Designing a minibinder against methyltransferase type 12

The surface we're looking at belongs to methyltransferase type 12 from Pseudomonadota. It is built from helices and loops, with hydrophobic side chains lying among polar and charged ones.

Here is the target: MIEHEKNRLDKIAGFYHSSEAAEAVDHFHLYLRDVTIPEDGGRSALELGCGSGRWTSVLCERYQEVDVVDAAADLVEQVVSAFKGKRAVIHGHVSLIEDFLKSTSRTWQHVYLTMLLEHVEDPIDILTKARKACDQDGSIFVAVPNASSIHRVIAKRAGLIGDIDELSTSDLKVGHRRVYTLDLLKDHLIEAGFSITEVIPLGLKPITHQQMRALPDSILWALCQSGDLVPENPAYWVVRAKA

And here is the starting minibinder: SEIEEVFIEGFEEELEESGVEPSKLVKYLSEQISYLKELLKEYEKKGKDTSEFMEVLDQLEEAIDQLKEIVEEEESS

The predicted pose of the binder on its target:
Amino acid sequence: MIEHEKNRLDKIAGFYHSSEAAEAVDHFHLYLRDVTIPEDGGRSALELGCGSGRWTSVLCERYQEVDVVDAAADLVEQVVSAFKGKRAVIHGHVSLIEDFLKSTSRTWQHVYLTMLLEHVEDPIDILTKARKACDQDGSIFVAVPNASSIHRVIAKRAGLIGDIDELSTSDLKVGHRRVYTLDLLKDHLIEAGFSITEVIPLGLKPITHQQMRALPDSILWALCQSGDLVPENPAYWVVRAKA
Amino acid sequence: SEIEEVFIEGFEEELEESGVEPSKLVKYLSEQISYLKELLKEYEKKGKDTSEFMEVLDQLEEAIDQLKEIVEEEESS
Repeated sequence: MIEHEKNRLDKIAGFYHSSEAAEAVDHFHLYLRDVTIPEDGGRSALELGCGSGRWTSVLCERYQEVDVVDAAADLVEQVVSAFKGKRAVIHGHVSLIEDFLKSTSRTWQHVYLTMLLEHVEDPIDILTKARKACDQDGSIFVAVPNASSIHRVIAKRAGLIGDIDELSTSDLKVGHRRVYTLDLLKDHLIEAGFSITEVIPLGLKPITHQQMRALPDSILWALCQSGDLVPENPAYWVVRAKA
Repeated sequence: SEIEEVFIEGFEEELEESGVEPSKLVKYLSEQISYLKELLKEYEKKGKDTSEFMEVLDQLEEAIDQLKEIVEEEESS
């Protein structure tokens, strides 16, 4: 294992042992961020929901201008402060995402909705507004947990859940309002007026995140890279779509 | 082992969060480990080295056996 990668995995493991960070990021979530950056980068990106800024840091390396939106004022201030004065020009917006999208007349080359649509009240409304925030020939990138991830399929077979799109107790605890299937995500994107250009199955999640704490970092990293072993049942769906 | 101890802790946390019947959770975890082992055998056929992962799965099976005994004793009392 490369020393740089080992240090990154050590940070992830430390994060999971902290109660403050336990709900925000897991190994698959961080790997998702690593692989969703388009190779072609660009001039401008809008991040809807910036959280602690891990995705923001990657965007700031690839884009000349990055705008971030989050309702949590302290998170926006923290993220902007961390990246102000560096290569990319960063702008922070303390707002509900719906309100920001309604009020802005600006457009961006690429709009990122990572781990967002499972939390929102009306995903089609947000997607419709996000489409208006896309430049001509602009794209959105959406990442969501997969209802048919292997761990959920086996949970249904074992009788722990009735349907694969059923919200678990853990889902409700972190504020999830729905569990996306690929078909549902596609339906929402198409209804909002997007043309889907790419679907990426990402990661393998065989057991719950509480149970995954037992696994050595080398195994967790291998699981992040193994979505191709389960192309119908990955941990996450990543979708690129054009306005 | 540390792997077994953390796994058992995660089982207890999952029970508290989910409220599911312990025997169902044990059954679920056992089926998950069995599935992973079969998946790794297919990976071995492609020439990949799975020995470290298989060793971890063996340790998890030992933890599951301990959990099965504990759950069976509680349900019989």

Every structure and binding effect described here was computed rather than measured. The binder had 77 residues in three helices, so any residue numbered above 77 is the target's. The starting sequence, which had no reliable pose on the target, was our first baseline, meaning the best design so far, on which the next substitutions were made.

1. We began with F11K/V20A/L36F/E52Y, spread over all three helices and a loop, at positions with no assignable contacts. This design ranked lower, and the baseline stayed. It had no dependable pose either, so contacts could not explain the result.

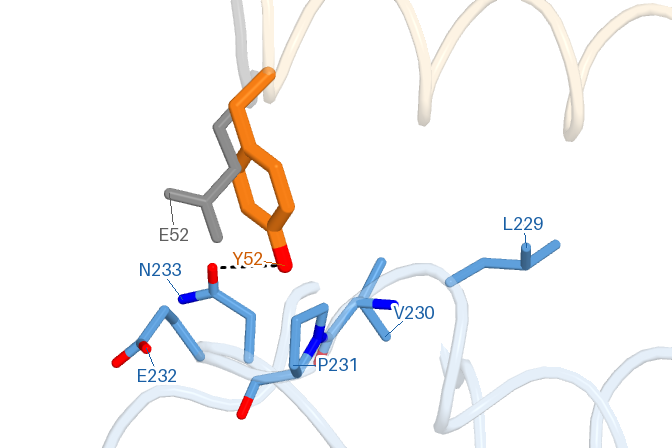
E52Y near target residues L229 to N233, with the old binder laid onto the new pose, the old side chain gray, the new one orange and the target's residues blue. These views use one predicted model apiece and draw its polar contacts as dashes; some don't hold up in repeat predictions, and the text doesn't count them.

2. Next came E14V/Y28H/F53L, one substitution per helix, again with no contacts to go on. Predicted binding was weaker, and the set was dropped. The binder's placement remained uncertain, as did the cause.

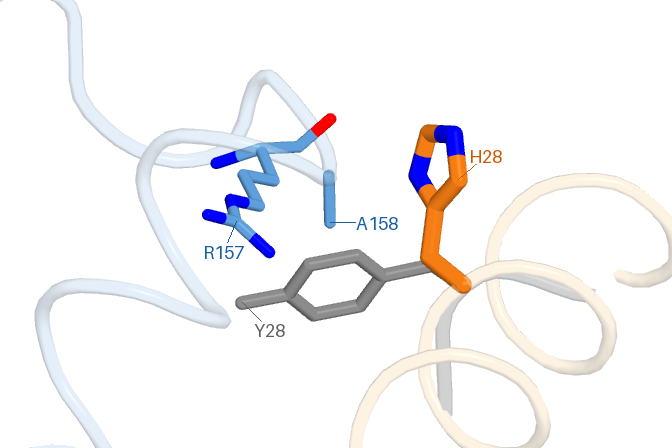
Y28H near target R157 and A158, with the old binder laid onto the new pose.

3. Q32M exchanged an amide in helix 2, with no established partner, for a flexible hydrophobic chain. Predicted affinity rose sharply, and this became the baseline. The binder now had a defined pose, with M32 against target H151, I154, P206 and I207. Methionine probably suited this largely nonpolar patch because burying it leaves no polar amide unsatisfied.

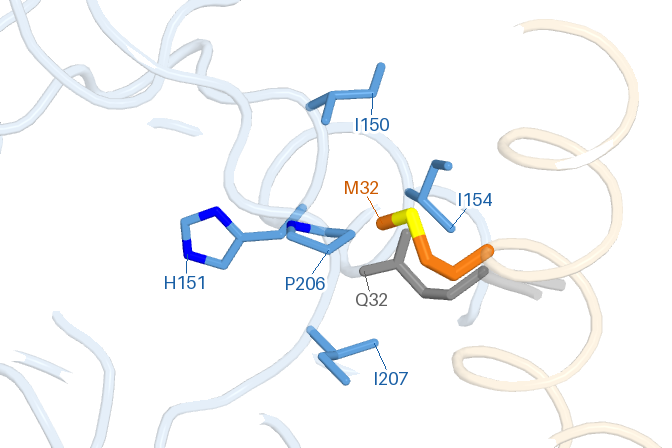
Q32M among target I150, H151, I154, P206 and I207.

4. One turn away, Y28K replaced a tyrosine that lay against target H151, I154, A155 and L160 and hydrogen-bonded to the P206 backbone. The design ranked far lower, so Y28 stayed. No reliable pose survived. Lysine presumably could not match the ring's broad packing, and it brought a charge to nonpolar surroundings.

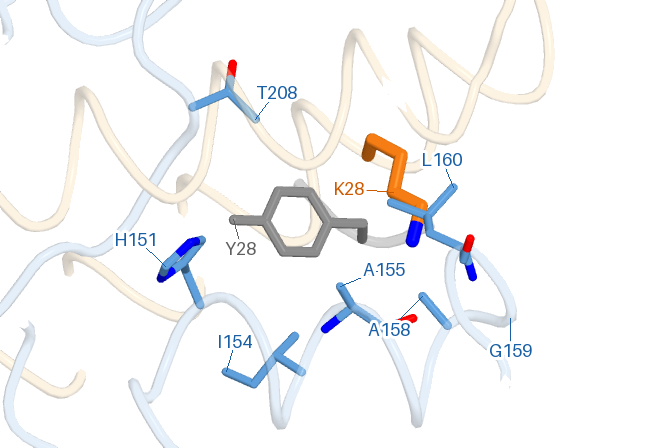
Y28K laid onto the earlier pose, beside target H151, I154, A155 and L160.

5. L29N changed a helix 2 leucine that rested on target Q211. Predicted binding was stronger, and we carried N29 forward. It hydrogen-bonded to Q211, and pairing amide with amide plausibly explained the gain. Other contacts moved too: binder F7 traded target A214 for I207 and binder K24 reached L160, while binder E17 lost its salt bridge to K173.

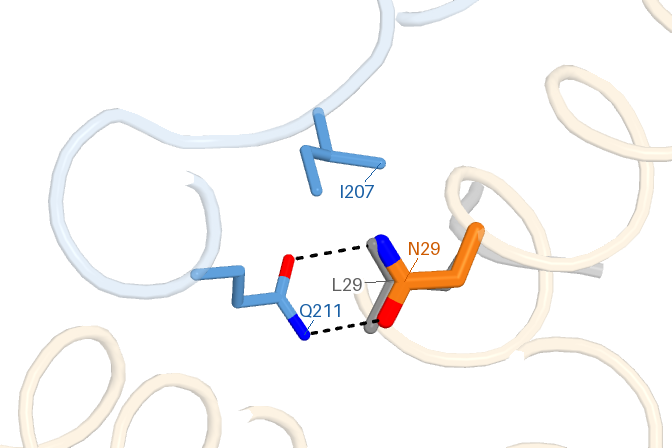
L29N beside target I207 and Q211.

6. Now consider F11Y/S18T/V20A. In helix 1, F11 grazed target Q211 and S18 had no steady partner, while V20, in a loop, sat against L160. Predicted affinity rose, and all three joined the baseline. Yet Y11 still only grazed Q211, T18 found no lasting contact, and A20 merely brushed L160. The contacts did not explain the gain, and no single substitution could be credited.

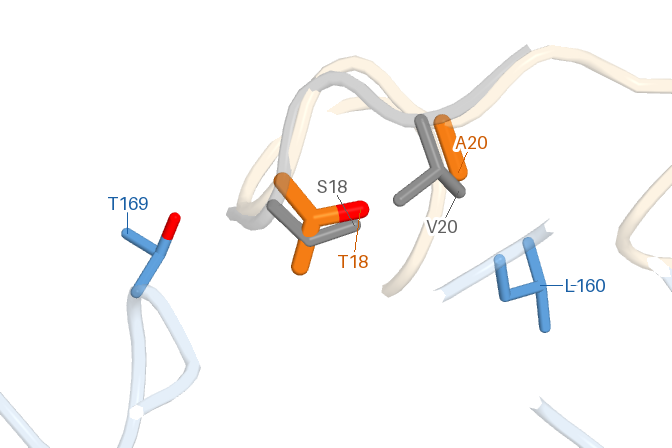
V20A and S18T with target L160 and T169.

7. F7Y added a hydroxyl to a helix 1 ring packed against target I207 and Q211. Predicted binding was much weaker, and F7 was retained. The tyrosine kept both partners, reached A214 and even hydrogen-bonded to Q211, but binder I3 lost P216 and binder Y35 lost V230. Accommodating the hydroxyl may have cost more than its bond repaid.

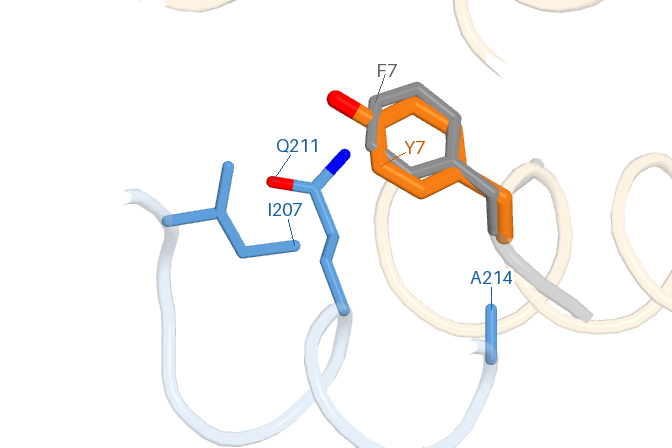
F7Y with target I207, Q211 and A214.

8. G10Y put a large ring in helix 1, where glycine had skimmed target Q210, Q211 and R213. Predicted affinity fell steeply, leaving the baseline unchanged. Tyrosine packed against all three, but binder F7 lost I207, and binder E13 lost both Q210 and its salt bridge to R213. The bulk likely displaced more useful contacts.

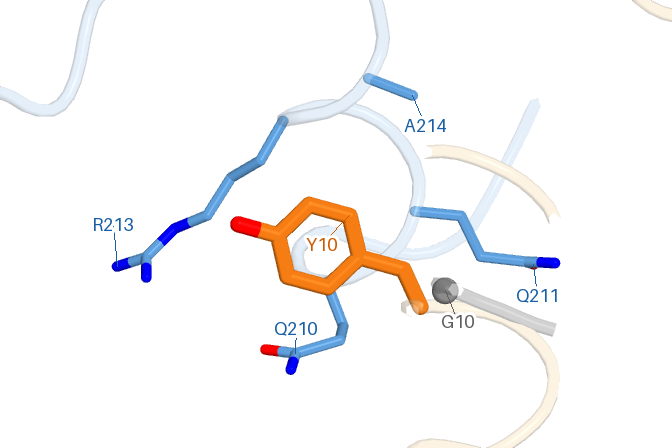
G10Y facing target Q210, Q211, R213 and A214.

9. F7H/L36E/V56G touched every helix: F7 had met target I207 and Q211, L36 had met L204 and P206, and V56 had met P216. This design ranked far lower and was set aside. It could no longer be placed with confidence. Losing three hydrophobic side chains probably undermined the interface, though their shares could not be separated.

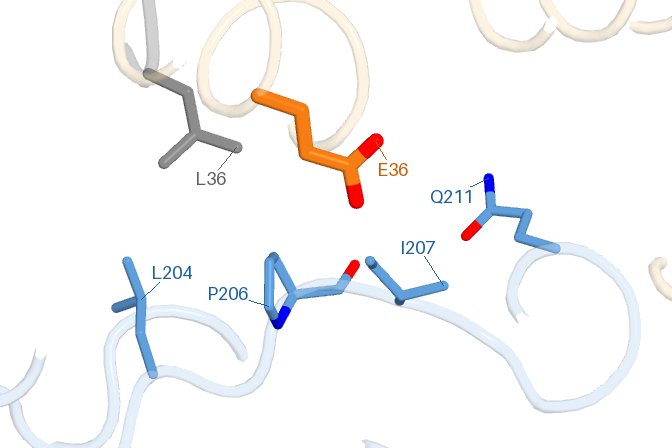
L36E near target L204, P206, I207 and Q211.

10. Then came F7Y/E14H/Y35E/E52M. F7 lay on target I207 and Q211, E14 on T208, and Y35 on I150, I154 and V230, while E52 hydrogen-bonded to S218 and touched I219. Predicted binding was far weaker, and none was kept. Y7 exchanged I207 for A214, H14 held T208, and M52 made only glancing contacts. E35 formed a salt bridge with R157 but lost I150 and V230. Given its earlier result alone, F7Y may have accounted for much of the drop.

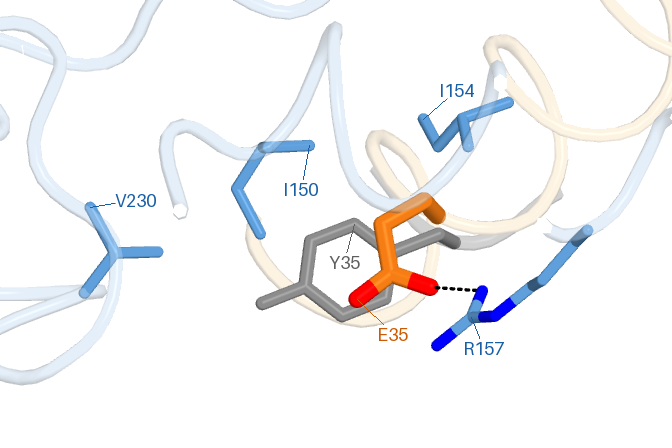
Y35E with target I150, I154, R157 and V230.

11. Y11N put a small amide in place of a helix 1 ring that only brushed target Q211. There was a large fall in predicted affinity, so Y11 remained. The pose became uncertain, which so faint a contact could hardly explain. Perhaps the ring supported the binder's own fold.

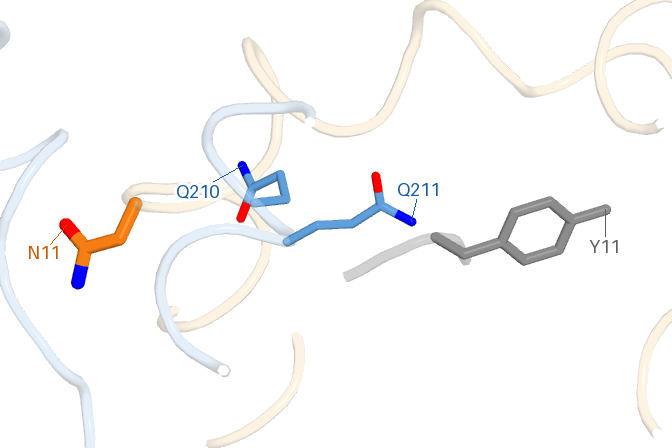
Y11N laid onto the earlier pose, near target Q210 and Q211.

12. L25I/Y35F/L36F fell entirely within helix 2. L25 had lightly touched target L160 and T208, Y35 had covered I150, I154 and V230, and L36 had met L204 and P206. The design ranked lower, and the baseline held. I25 grazed only L160, F35 gave up I154 for L204 and P206, and F36 kept just P206. The rings may have fitted less comfortably, but no substitution was tested alone.

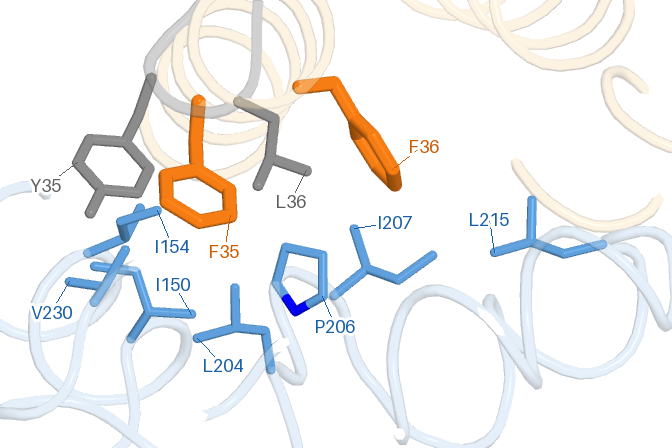
Y35F and L36F among target I150, I154, L204, P206 and V230.

13. Now take E13D/Y35T/L39N/E52H. E13 touched target Q210 and formed a salt bridge with R213, Y35 lay on I150, I154 and V230, L39 met L229, and E52 engaged S218 and I219. Predicted binding was stronger, making this the baseline. D13 and H52 preserved their predecessors' interactions, T35 scarcely reached I154, and N39 added a hydrogen bond to the L229 backbone. Binder E14 gained a hydrogen bond to T208, and binder L40 and Y43 reached L229 and S226, although Y28's bond to P206 was among the losses. A closer fit around L229 may have outweighed them, but the credit belonged to the set.

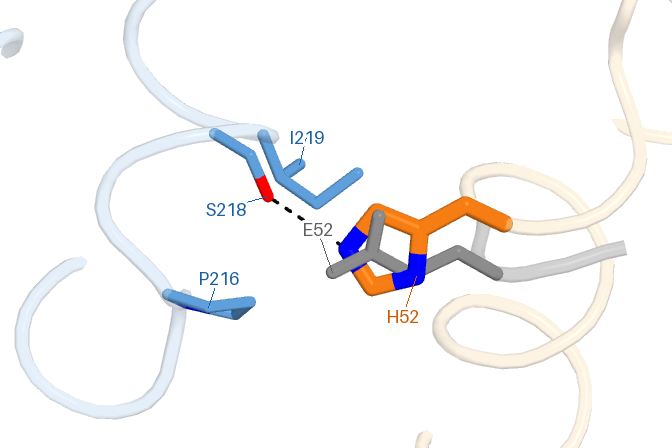
E52H beside target P216, S218 and I219.

14. F7Y returned on this baseline, where F7 still rested against target I207 and Q211. The design ranked much lower and was discarded. This time no trustworthy pose emerged, again suggesting that the position tolerated a hydroxyl poorly.

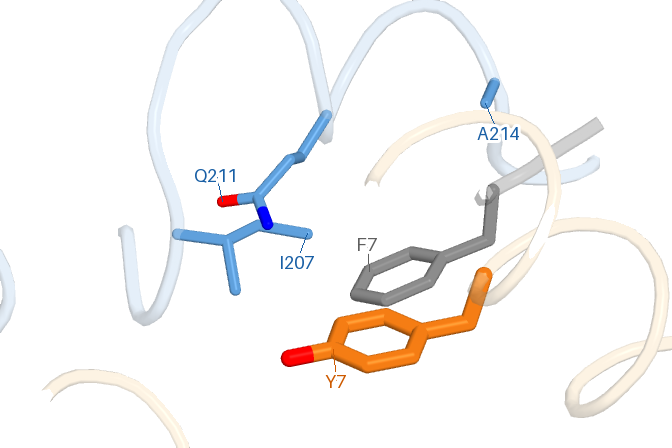
F7Y near target I207, Q211 and A214.

15. K24G removed a helix 2 side chain that lay along target A158, G159 and L160. Predicted affinity fell sharply, and K24 stayed. Glycine only skimmed L160, the pose shifted, and binder N39, L40 and Y43 lost interactions with L229 and S226. Lysine's long hydrocarbon stem probably steadied this edge, and glycine may also have loosened the helix.

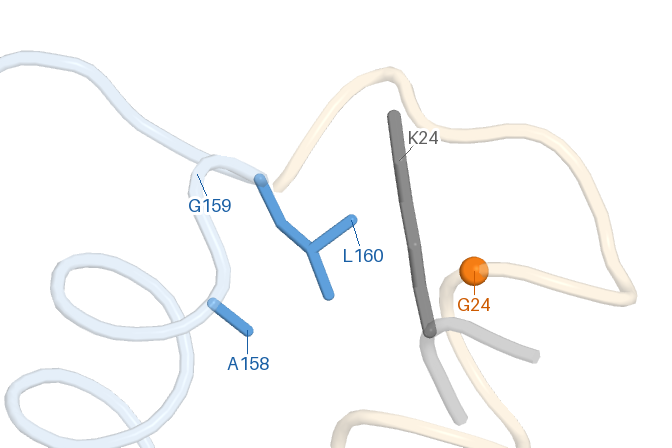
K24G with target A158, G159 and L160.

Design 13 was therefore the best overall. It carried F11Y/E13D/S18T/V20A/L29N/Q32M/Y35T/L39N/E52H, ranked far higher than the start, and had a confidently predicted interface.

Here is its sequence: SEIEEVFIEGYEDELEETGAEPSKLVKYNSEMISTLKENLKEYEKKGKDTSHFMEVLDQLEEAIDQLKEIVEEEESS

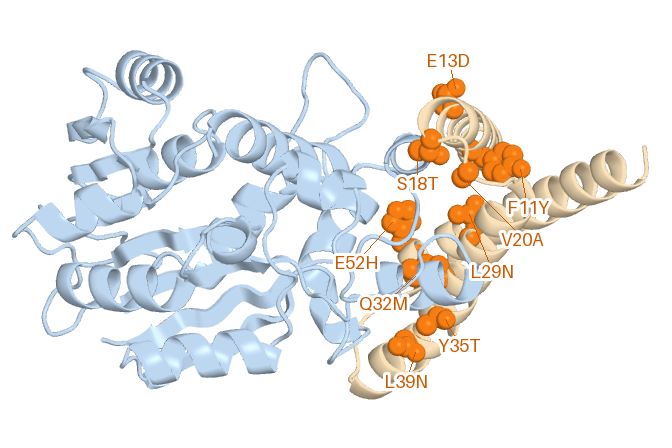
The whole final complex, with the target pale blue, the binder pale orange and side chains that differ from the start as orange spheres.

So what did this target want from a binder? The predictions favored a hydrophobic center: methionine at binder position 32 against target I150, H151, I154 and P206, tyrosine beside it at 28, and phenylalanine at 7 against I207 and Q211. Binder L36, F53 and V56 extended the packing over P206, P216, I219 and L223, though these positions were only varied in groups.

Around that center, the predictions favored asparagine at 29 to bond with target Q211, the long lysine at 24 along A158 to L160, and an aromatic ring at 11. The best design also paired an acid at 13 with R213, and hydrogen-bonding side chains at 39 and 52 with the L229 backbone and S218.

The changes to avoid, by these predictions, were a hydroxyl on the ring at 7, bulk at 10, lysine at 28, and trimming 11 or 24. At 7 and 10, even substitutions that added local contacts left predicted binding much weaker.